Shaping a nanobody against a bacterial PIN family toxin

The target, a putative bacterial toxin-antitoxin system toxin component of the PIN family: MRVVLDTNVIISALNFPGNERMVLELALRGRFELVLSWFILGEVAGVLTRKFGWDEERTNQAIGILENAATVIEPPRLEEEVIEGGHPDNRVLECAVVAKADYLVTGDRRHLLPIGEHEGVSVLNAPRFLSALHERS

The starting binder, a 119-residue nanobody: QLQLVESGGGLVQPGGSLRLSCEASGFTFPPWLIYWYRQAPGKQRELVAFITGTGKTDYADSVKGRFTISRDNAKNTVYLQMNSLRPEDTAIYYCVTPAGEGSSGEYYWGKGTPVTVSS

This is the structural model for those sequences.
């Protein structure tokens, strides 16, 4: 089972207790194959340093843990959209499609969650993903 | 304001060398991920190389062995050393980084530095 976590799920997991942290902890324990892109890792680093005030050492340590725990794929081509419709939030879904992920875990109620499913990728929030993972184990 | 500024482009003969610089300003720390892209006249932009905050590098097959990407975090600068230049390396070279705005999918692009390889 291959799962992509969007940037904000990772950010929430790293800074706050809750369902997102539980999802990340399960990924780090190998309960599913975590898939990320270099783009997602770059976004996480940017948000941690600029919005959460993390210093470089702490940020690099966290990204290193994610990089070691995940299958990291090449980023989508910058000038080509994989998903018709072109919304910037689709770049995380493009990563999931290119990775042939089973799930994309996100909290984006406006753009990503309404998709539901696209090209074999199920788009779920953290609570629903945890329920789905429990049923399959 | 977050900005990427490329420099070091110019006119060079085949077989020559150039070193491009990408200086990041407005960032508290160096951008974790920097790409170099290039666009030749009439062609699509293509990835040349990238470097991560943990020092991983990768290159397009067309430049592997000739180009070297490196970073100096103290100067908040990424470099592209281009050796054994060929006419087909003629392009505008851009440095690019994810914007760091969450799931937005936006990138910061530099304005580009032109490189011309001609006798």
């Amino acid at each position: 089972m291959r799962v992509v976590l969007d940037t904000n799920v990772i950010i929430s997991a790293l800074n706050f207790p809750g369902n997102e942290r539980m999802v990340l902890e399960l990924a780090l324990r190998g309960r599913f194959e975590l898939v990320l892109s270099w783009f997602i890792l770059g976004e996480v680093a940017g948000v941690l340093t600029r919005k959460f005030g993390w210093d470089e050492e702490r940020t690099n340590q966290a990204i290193g843990i994610l990089e070691n725990a995940a299958t990291v794929i090449e980023p989508p081509r910058l000038e080509e959209e994989v998903i018709e419709g072109g919304h910037p939030d689709n770049r995380v879904l493009e990563c999931a499609v290119v990775a042939k992920a089973d799930y994309l875990v996100t909290g984006d109620r406006r753009h990503l969650l309404p998709i539901g499913e696209h090209e074999g990728v199920s788009v779920l929030n953290a609570p629903r993903f945890l329920s789905a993972l429990h049923e399959r184990s | 304001q977050l900005q990427l500024v490329e420099s070091g482009g110019g006119l060079v003969q085949p077989g020559g060398s150039l070193r491009l610089s990408c200086e990041a300003s407005g960032f508290t720390f160096p951008p974790w991920l920097i790409y170099w892209y290039r666009q030749a006249p009439g062609k699509q932009r293509e990835l040349v190389a990238f470097i991560t905050g943990t020092g991983k590098t990768d290159y397009a097959d067309s430049v592997k062995g000739r180009f070297t990407i490196s970073r100096d975090n103290a100067k908040n600068t990424v470099y592209l050393q281009m050796n054994s230049l060929r006419p087909e390396d003629t392009a505008i070279y851009y440095c690019v980084t994810p914007a760091g705005e969450g799931s937005s999918g936006e990138y910061y692009w530099g304005k580009g530095t032109p490189v011309t390889v001609s006798s």

The site is mostly helical. The target's Trp38, Phe39, Leu41, Ala45 and Ile63 form a hydrophobic patch, while its Glu43, Arg50 and Arg91 offer charged groups. The nanobody's CDR1 and CDR2 loops gather around target Trp38, and CDR3 runs past target Phe39 and Glu43. Numbering is sequential along each chain, with no antibody scheme.

Every structure and binding outcome here is computed rather than measured. Each design is made from, and compared with, the best one so far, called the template.

1. Binder Trp32 lies against target Trp38, Leu41, Ala45 and Ile63 and hydrogen-bonds to Asn60; binder Ser103 hydrogen-bonds to target Asp6. Do p.Trp32Met and p.Ser103His sacrifice predicted binding strength? Yes, a great deal. No reliable binding arrangement emerges. Losing the broad indole ring is a plausible cause, though either mutation could be responsible.

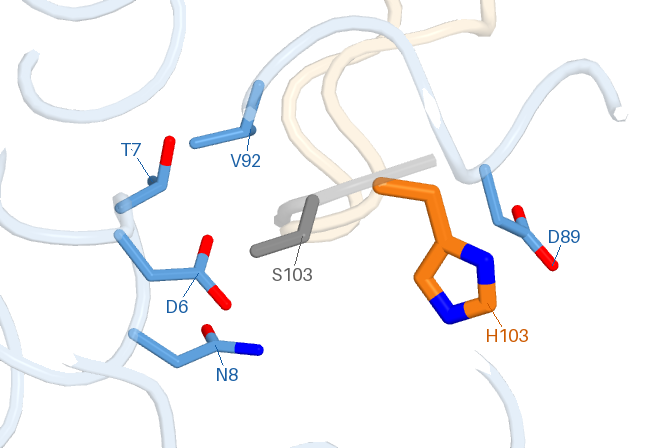
The p.Ser103His site, with the old side chain gray, the new one orange, and target residues including Asp6, Asn8 and Asp89 blue. In every panel, a dashed line is a polar contact in that particular model; the text goes by what most predictions agree on, which may be fewer bonds.

2. Binder Thr52 touches target Trp38, while binder Ser104 grazes target Glu43, Pro88 and Asp89. Is the p.Thr52Phe, p.Ser104Leu design predicted to bind worse than the template? Yes, worse. Leu104 finds no steady partner. Phe52 reaches target Trp38, Leu41, Gly42 and Ile63, but binder Trp32 loses the first two, suggesting that the rings compete for one patch.

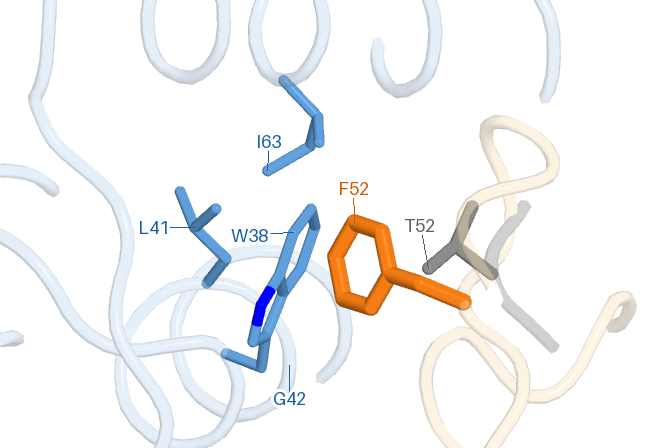
The p.Thr52Phe site with target Trp38, Leu41, Gly42 and Ile63.

3. The binder's backbone hydrogen-bonds to target Glu43 and Arg50 at Gly100, and to target Arg91 at Gly105. Do p.Gly100Met and p.Gly105Tyr reduce the modelled hold on the target? Yes, sharply. The nanobody cannot be placed with confidence, perhaps because this loop needs glycine's small size and flexibility.

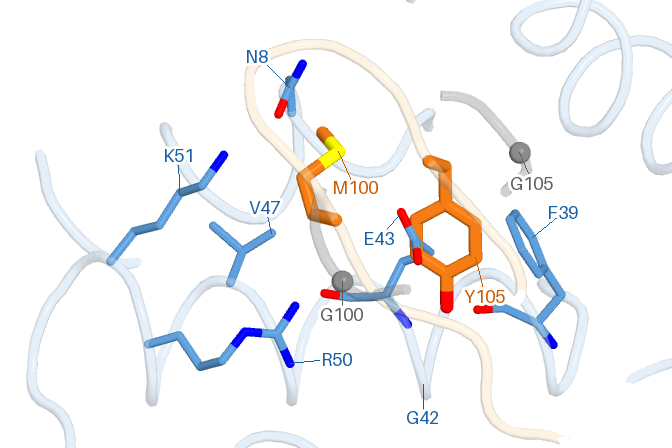
The p.Gly100Met and p.Gly105Tyr mutations laid onto the template's pose, near target Phe39, Glu43 and Arg50.

4. Binder Phe50 rests on target Trp38, and binder Gly100 bonds to target Glu43 and Arg50. With p.Phe50Trp and p.Gly100Lys, is predicted binding better, worse or the same? Worse. Trp50 keeps the aromatic contact and Lys100 forms a salt bridge with target Glu43. That bridge may not repay the loss of the backbone hydrogen bonds and of binder Pro98's contact with target Gly42.

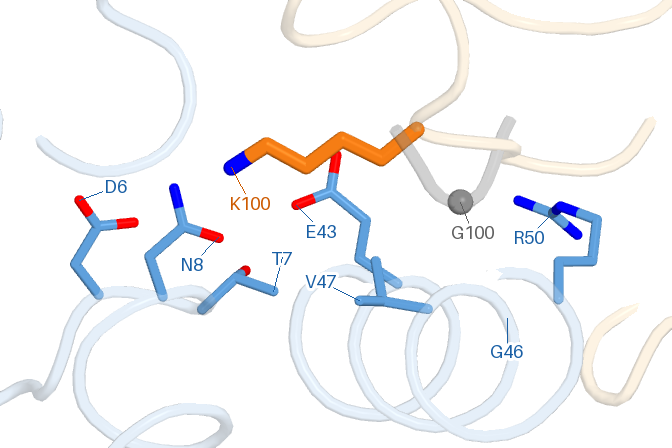
The p.Gly100Lys site with target Glu43, Val47 and Arg50.

5. The mutations p.Gly100Ile and p.Glu106Ile replace that same glycine and a glutamate lying against target Pro88. Do they cost predicted binding strength? Yes, heavily. There is no dependable complex to inspect, but branched isoleucine may resist a backbone shape that Gly100 adopts easily.

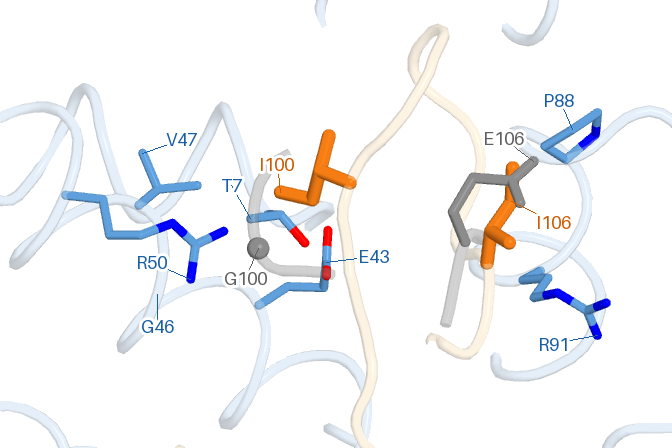
The p.Gly100Ile and p.Glu106Ile mutations laid onto the template's pose, near target Glu43, Arg50 and Pro88.

6. Binder Trp32 covers the hydrophobic patch, while Ser104 only brushes the target. Is the p.Trp32Ser, p.Ser104Arg design expected to bind worse than the template? Yes, far worse. Its position on the target is uncertain. Serine probably leaves the patch uncovered, although the bulky arginine may contribute.

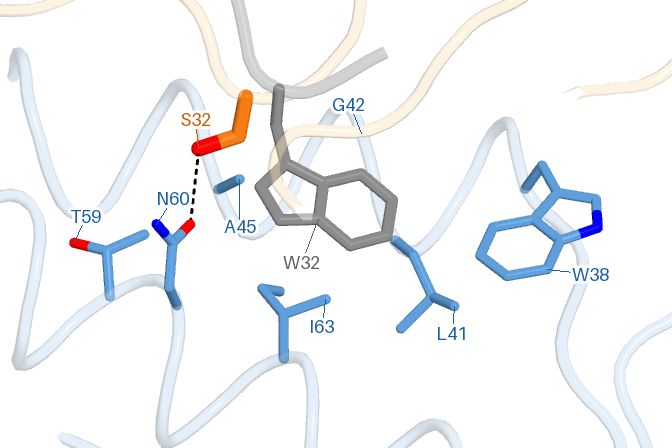
The p.Trp32Ser site with target Trp38, Leu41, Ala45, Asn60 and Ile63.

7. Binder Tyr35 and Glu106 touch target Pro75 and Pro88, respectively. Do p.Tyr35Pro and p.Glu106Gln loosen the predicted hold? No, it is about the same, and the template stays. Pro35 has no lasting contact, Gln106 skims target Glu43 and Pro88, and binder Gly100 loses its bond to target Arg50. The lost contacts seem to matter little here.

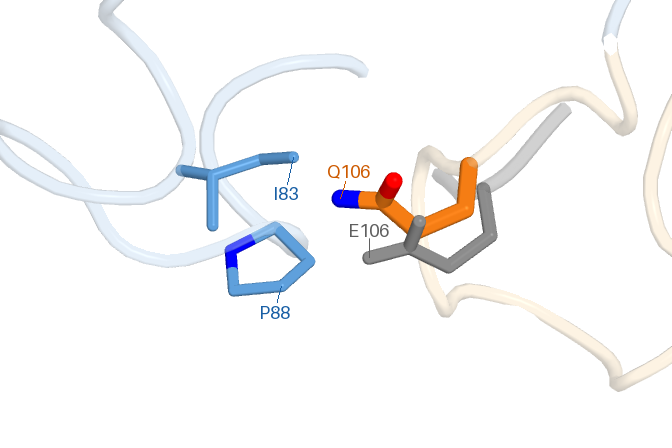
The p.Glu106Gln site with target Ile83 and Pro88.

8. Binder Leu33 leans on target Trp38, and binder Glu106 on target Pro88. Do p.Leu33Ile and p.Glu106Ala leave computed binding better, worse or unchanged? Better, and both enter the template. Ile33 still meets target Trp38, Ala106 lightly touches target Phe39 and Glu43, and binder Glu101 gains a backbone hydrogen bond to target Lys51. Removing a negative charge near target Glu43 may help, as may isoleucine's shape.

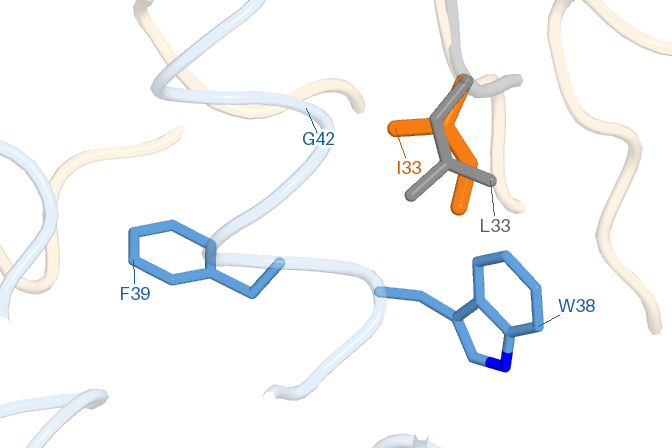
The p.Leu33Ile site with target Trp38, Phe39 and Gly42.

9. In this template, binder Thr54 just reaches target Glu67, and binder Gly102 makes backbone hydrogen bonds to target Asn8 and Glu43. Do p.Thr54Leu and p.Gly102Leu sacrifice predicted strength? Yes, so the design is set aside. Leu54 meets target Asn60 and Ile63, and Leu102 meets target Asn8 and Val47. The backbone bonds at binder positions 101 and 102 disappear, which may outweigh the added packing.

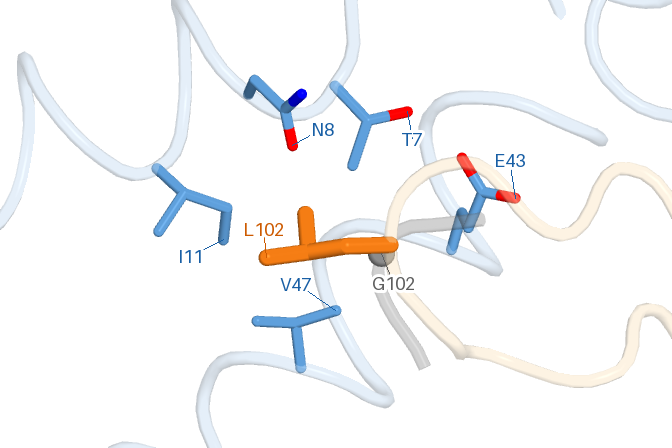
The p.Gly102Leu site with target Asn8, Glu43 and Val47.

10. Binder Tyr107 lies against target Phe39 and Arg91, while binder Thr54 grazes target Glu67. Is the p.Thr54Leu, p.Tyr107Glu design predicted to bind worse than the template? No, far better, and it becomes the template. Leu54 again meets target Asn60 and Ile63; Glu107 keeps target Phe39 and forms a salt bridge with target Arg77. Binder Phe27, Trp32 and Tyr35 gain contacts with target Arg50, Gly42 and Phe39, respectively. Wider hydrophobic coverage and charge pairing may both help.

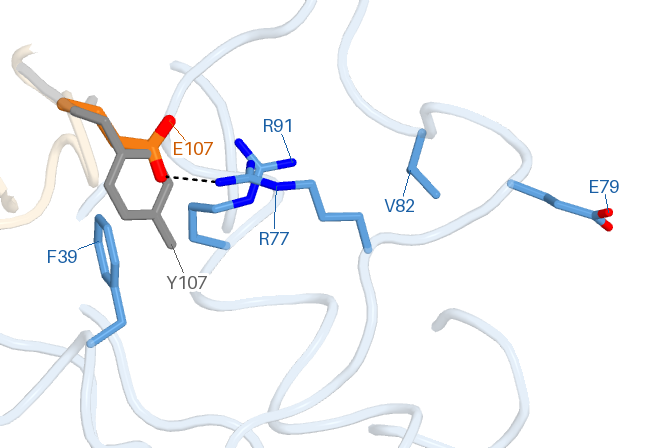
The p.Tyr107Glu site with target Phe39, Arg77 and Arg91.

11. Binder Pro98 nestles against target Phe39, Gly42 and Glu43, and binder Ala106 now touches target Pro88. Do p.Pro98Lys and p.Ala106Met weaken the modelled hold? Yes, greatly. No trustworthy placement results, possibly because long, flexible side chains fit poorly where compact ones approach the target closely.

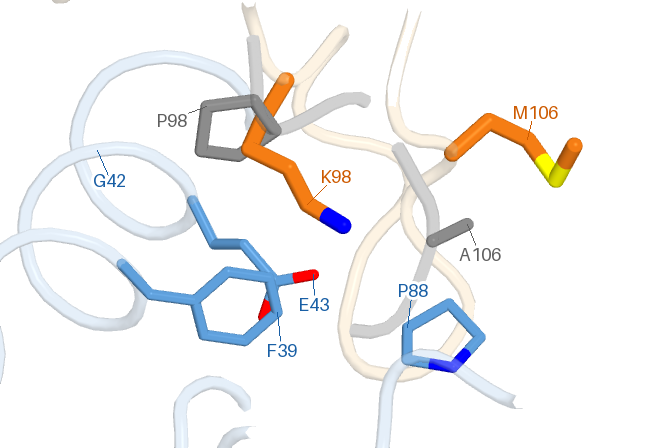
The p.Pro98Lys and p.Ala106Met sites with target Phe39, Gly42, Glu43 and Pro88.

12. Binder Glu101 bonds through its backbone to target Lys51, and binder Gly102 now skims target Asn8 and Val47. How does predicted binding with p.Glu101Leu and p.Gly102Leu compare with the template's? It is far worse. The nanobody shifts, bringing Leu101 to target Ile65 and leaving Leu102 without a stable partner. Two greasy side chains may be a poor match for the loop's largely polar surroundings.

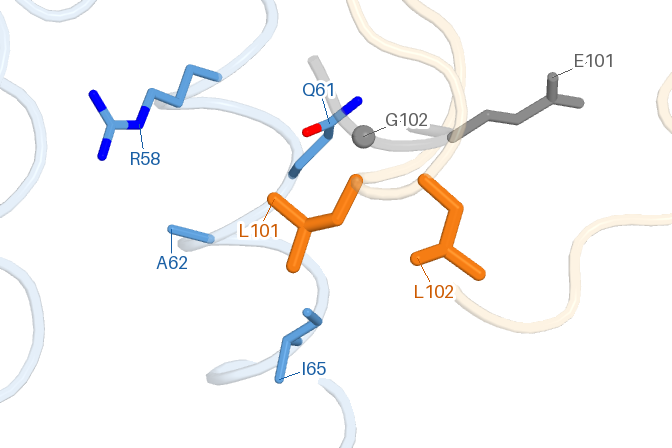
The p.Glu101Leu and p.Gly102Leu sites, with the template laid onto this design's pose, near target Arg58, Gln61 and Ile65.

13. Binder Trp32 spans the hydrophobic patch, sharing target Asn60 and Ile63 with binder Leu54. Do p.Trp32Gln and p.Leu54Tyr give up predicted strength? Yes, a large amount. No convincing complex appears. Glutamine can hydrogen-bond but, like methionine and serine, probably cannot replace the indole's surface; tyrosine's share is unknown.

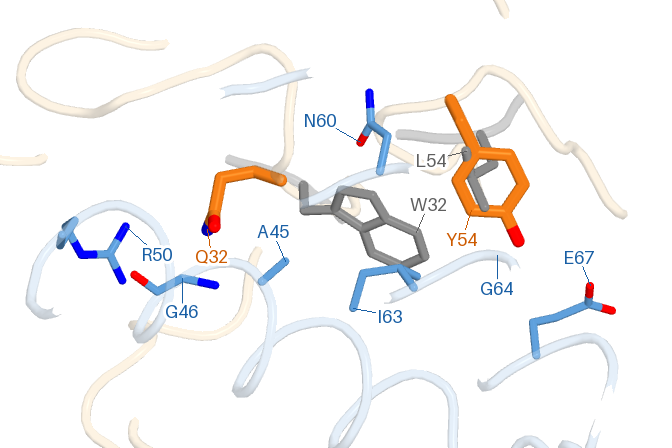
The p.Trp32Gln and p.Leu54Tyr sites with target Ala45, Asn60, Ile63 and Glu67.

14. Binder Phe50 contacts target Trp38 and Glu74, while binder Gly102 brushes target Asn8 and Val47. Is the p.Phe50Thr, p.Gly102Thr design expected to bind worse? Yes, much worse. Thr50 keeps only target Trp38, and Thr102 settles against target Asn8 and Val47. Binder Trp32 loses target Trp38 and binder Leu54 loses target Ile63, a loosening that a new salt bridge from binder Lys56 to target Glu67 apparently cannot offset.

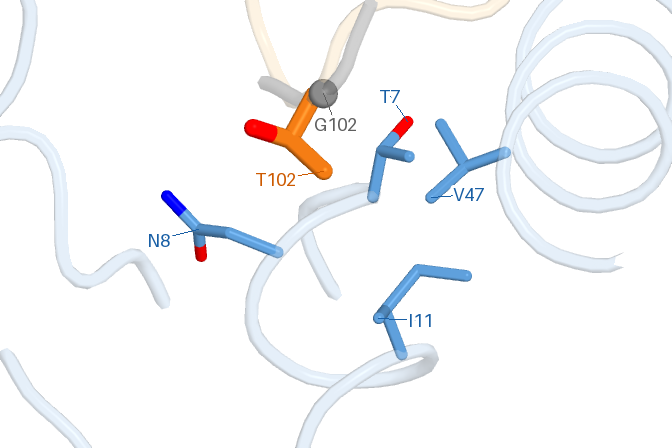
The p.Gly102Thr site with target Thr7, Asn8, Ile11 and Val47.

15. Binder Leu54 rests on target Asn60 and Ile63, and binder Pro98 on target Phe39, Gly42 and Glu43. Do p.Leu54Asn and p.Pro98Ile reduce the computed hold? Yes, severely. Asn54 trades target Ile63 for a hydrogen bond to target Glu67. Ile98 keeps proline's partners, but binder Phe27, Phe29 and Tyr35 lose contacts. Reduced hydrophobic coverage or the loss of proline's rigidity could be responsible.

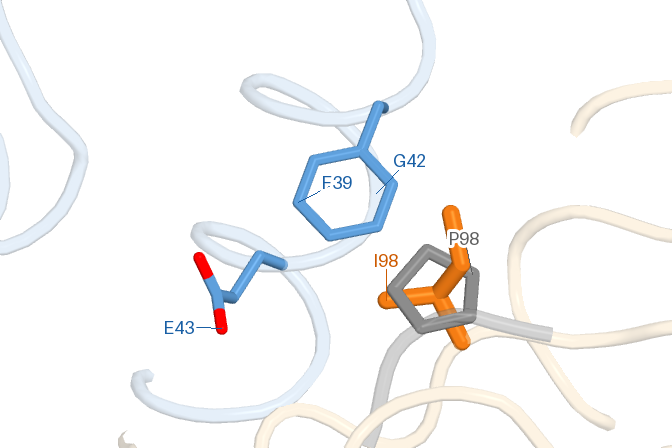
The p.Pro98Ile site with target Phe39, Gly42 and Glu43.

16. Binder Phe29 touches target Thr49, Asp55 and Glu56, and binder Ser104 shares a backbone-to-backbone hydrogen bond with target Asp89. With p.Phe29Tyr and p.Ser104Pro, is predicted binding better, worse or the same? About the same, and neither is kept. Tyr29 preserves the ring's contacts, while Pro104 meets target Asn8, perhaps making up for the lost bond.

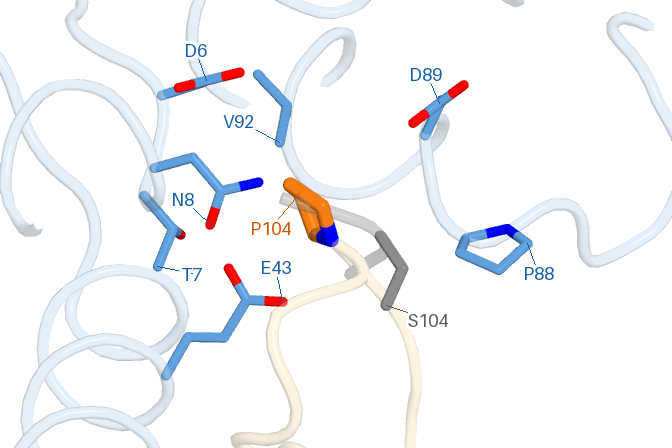
The p.Ser104Pro site with target Asn8, Pro88 and Asp89.

The best overall is design 10, which carries p.Leu33Ile, p.Thr54Leu, p.Glu106Ala and p.Tyr107Glu. Its interface is modelled with confidence, and it is predicted to bind far better than the starting nanobody.

Its sequence: QLQLVESGGGLVQPGGSLRLSCEASGFTFPPWIIYWYRQAPGKQRELVAFITGLGKTDYADSVKGRFTISRDNAKNTVYLQMNSLRPEDTAIYYCVTPAGEGSSGAEYWGKGTPVTVSS

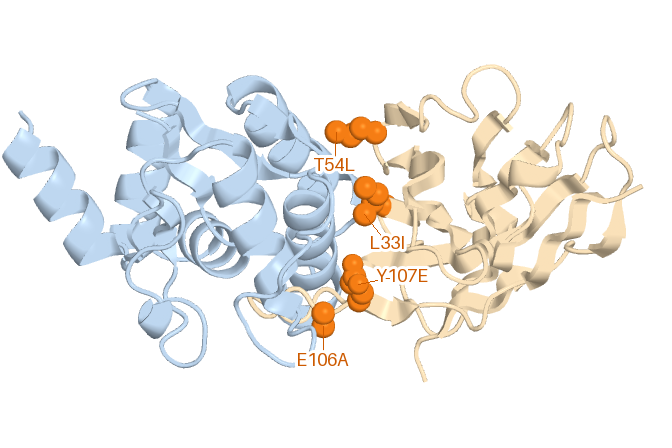
The whole final complex, with the target pale blue, the binder pale orange, and side chains that differ from the start as orange spheres.

What does this target want from a binder? Since the mutations come in pairs, lessons about single positions are inferences. The predictions favor broad coverage of the hydrophobic patch: a large aromatic ring at binder Trp32, with Ile33, Phe50 and a small Thr52 around target Trp38, and binder Leu54 reaching target Ile63. In CDR3 they favor compact Pro98 against the helix, glycines that let the backbone approach target Glu43, Arg50 and Lys51, a small neutral residue at binder position 106, and an acidic one at 107 facing target Arg77.

Binder positions 29, 35 and 104 appear to tolerate some change. The predictions argue against replacing binder Trp32, Phe50 or Pro98, crowding Trp32 with another ring at position 52, or adding side chains at Gly100 and Gly102, even when those side chains make contacts of their own.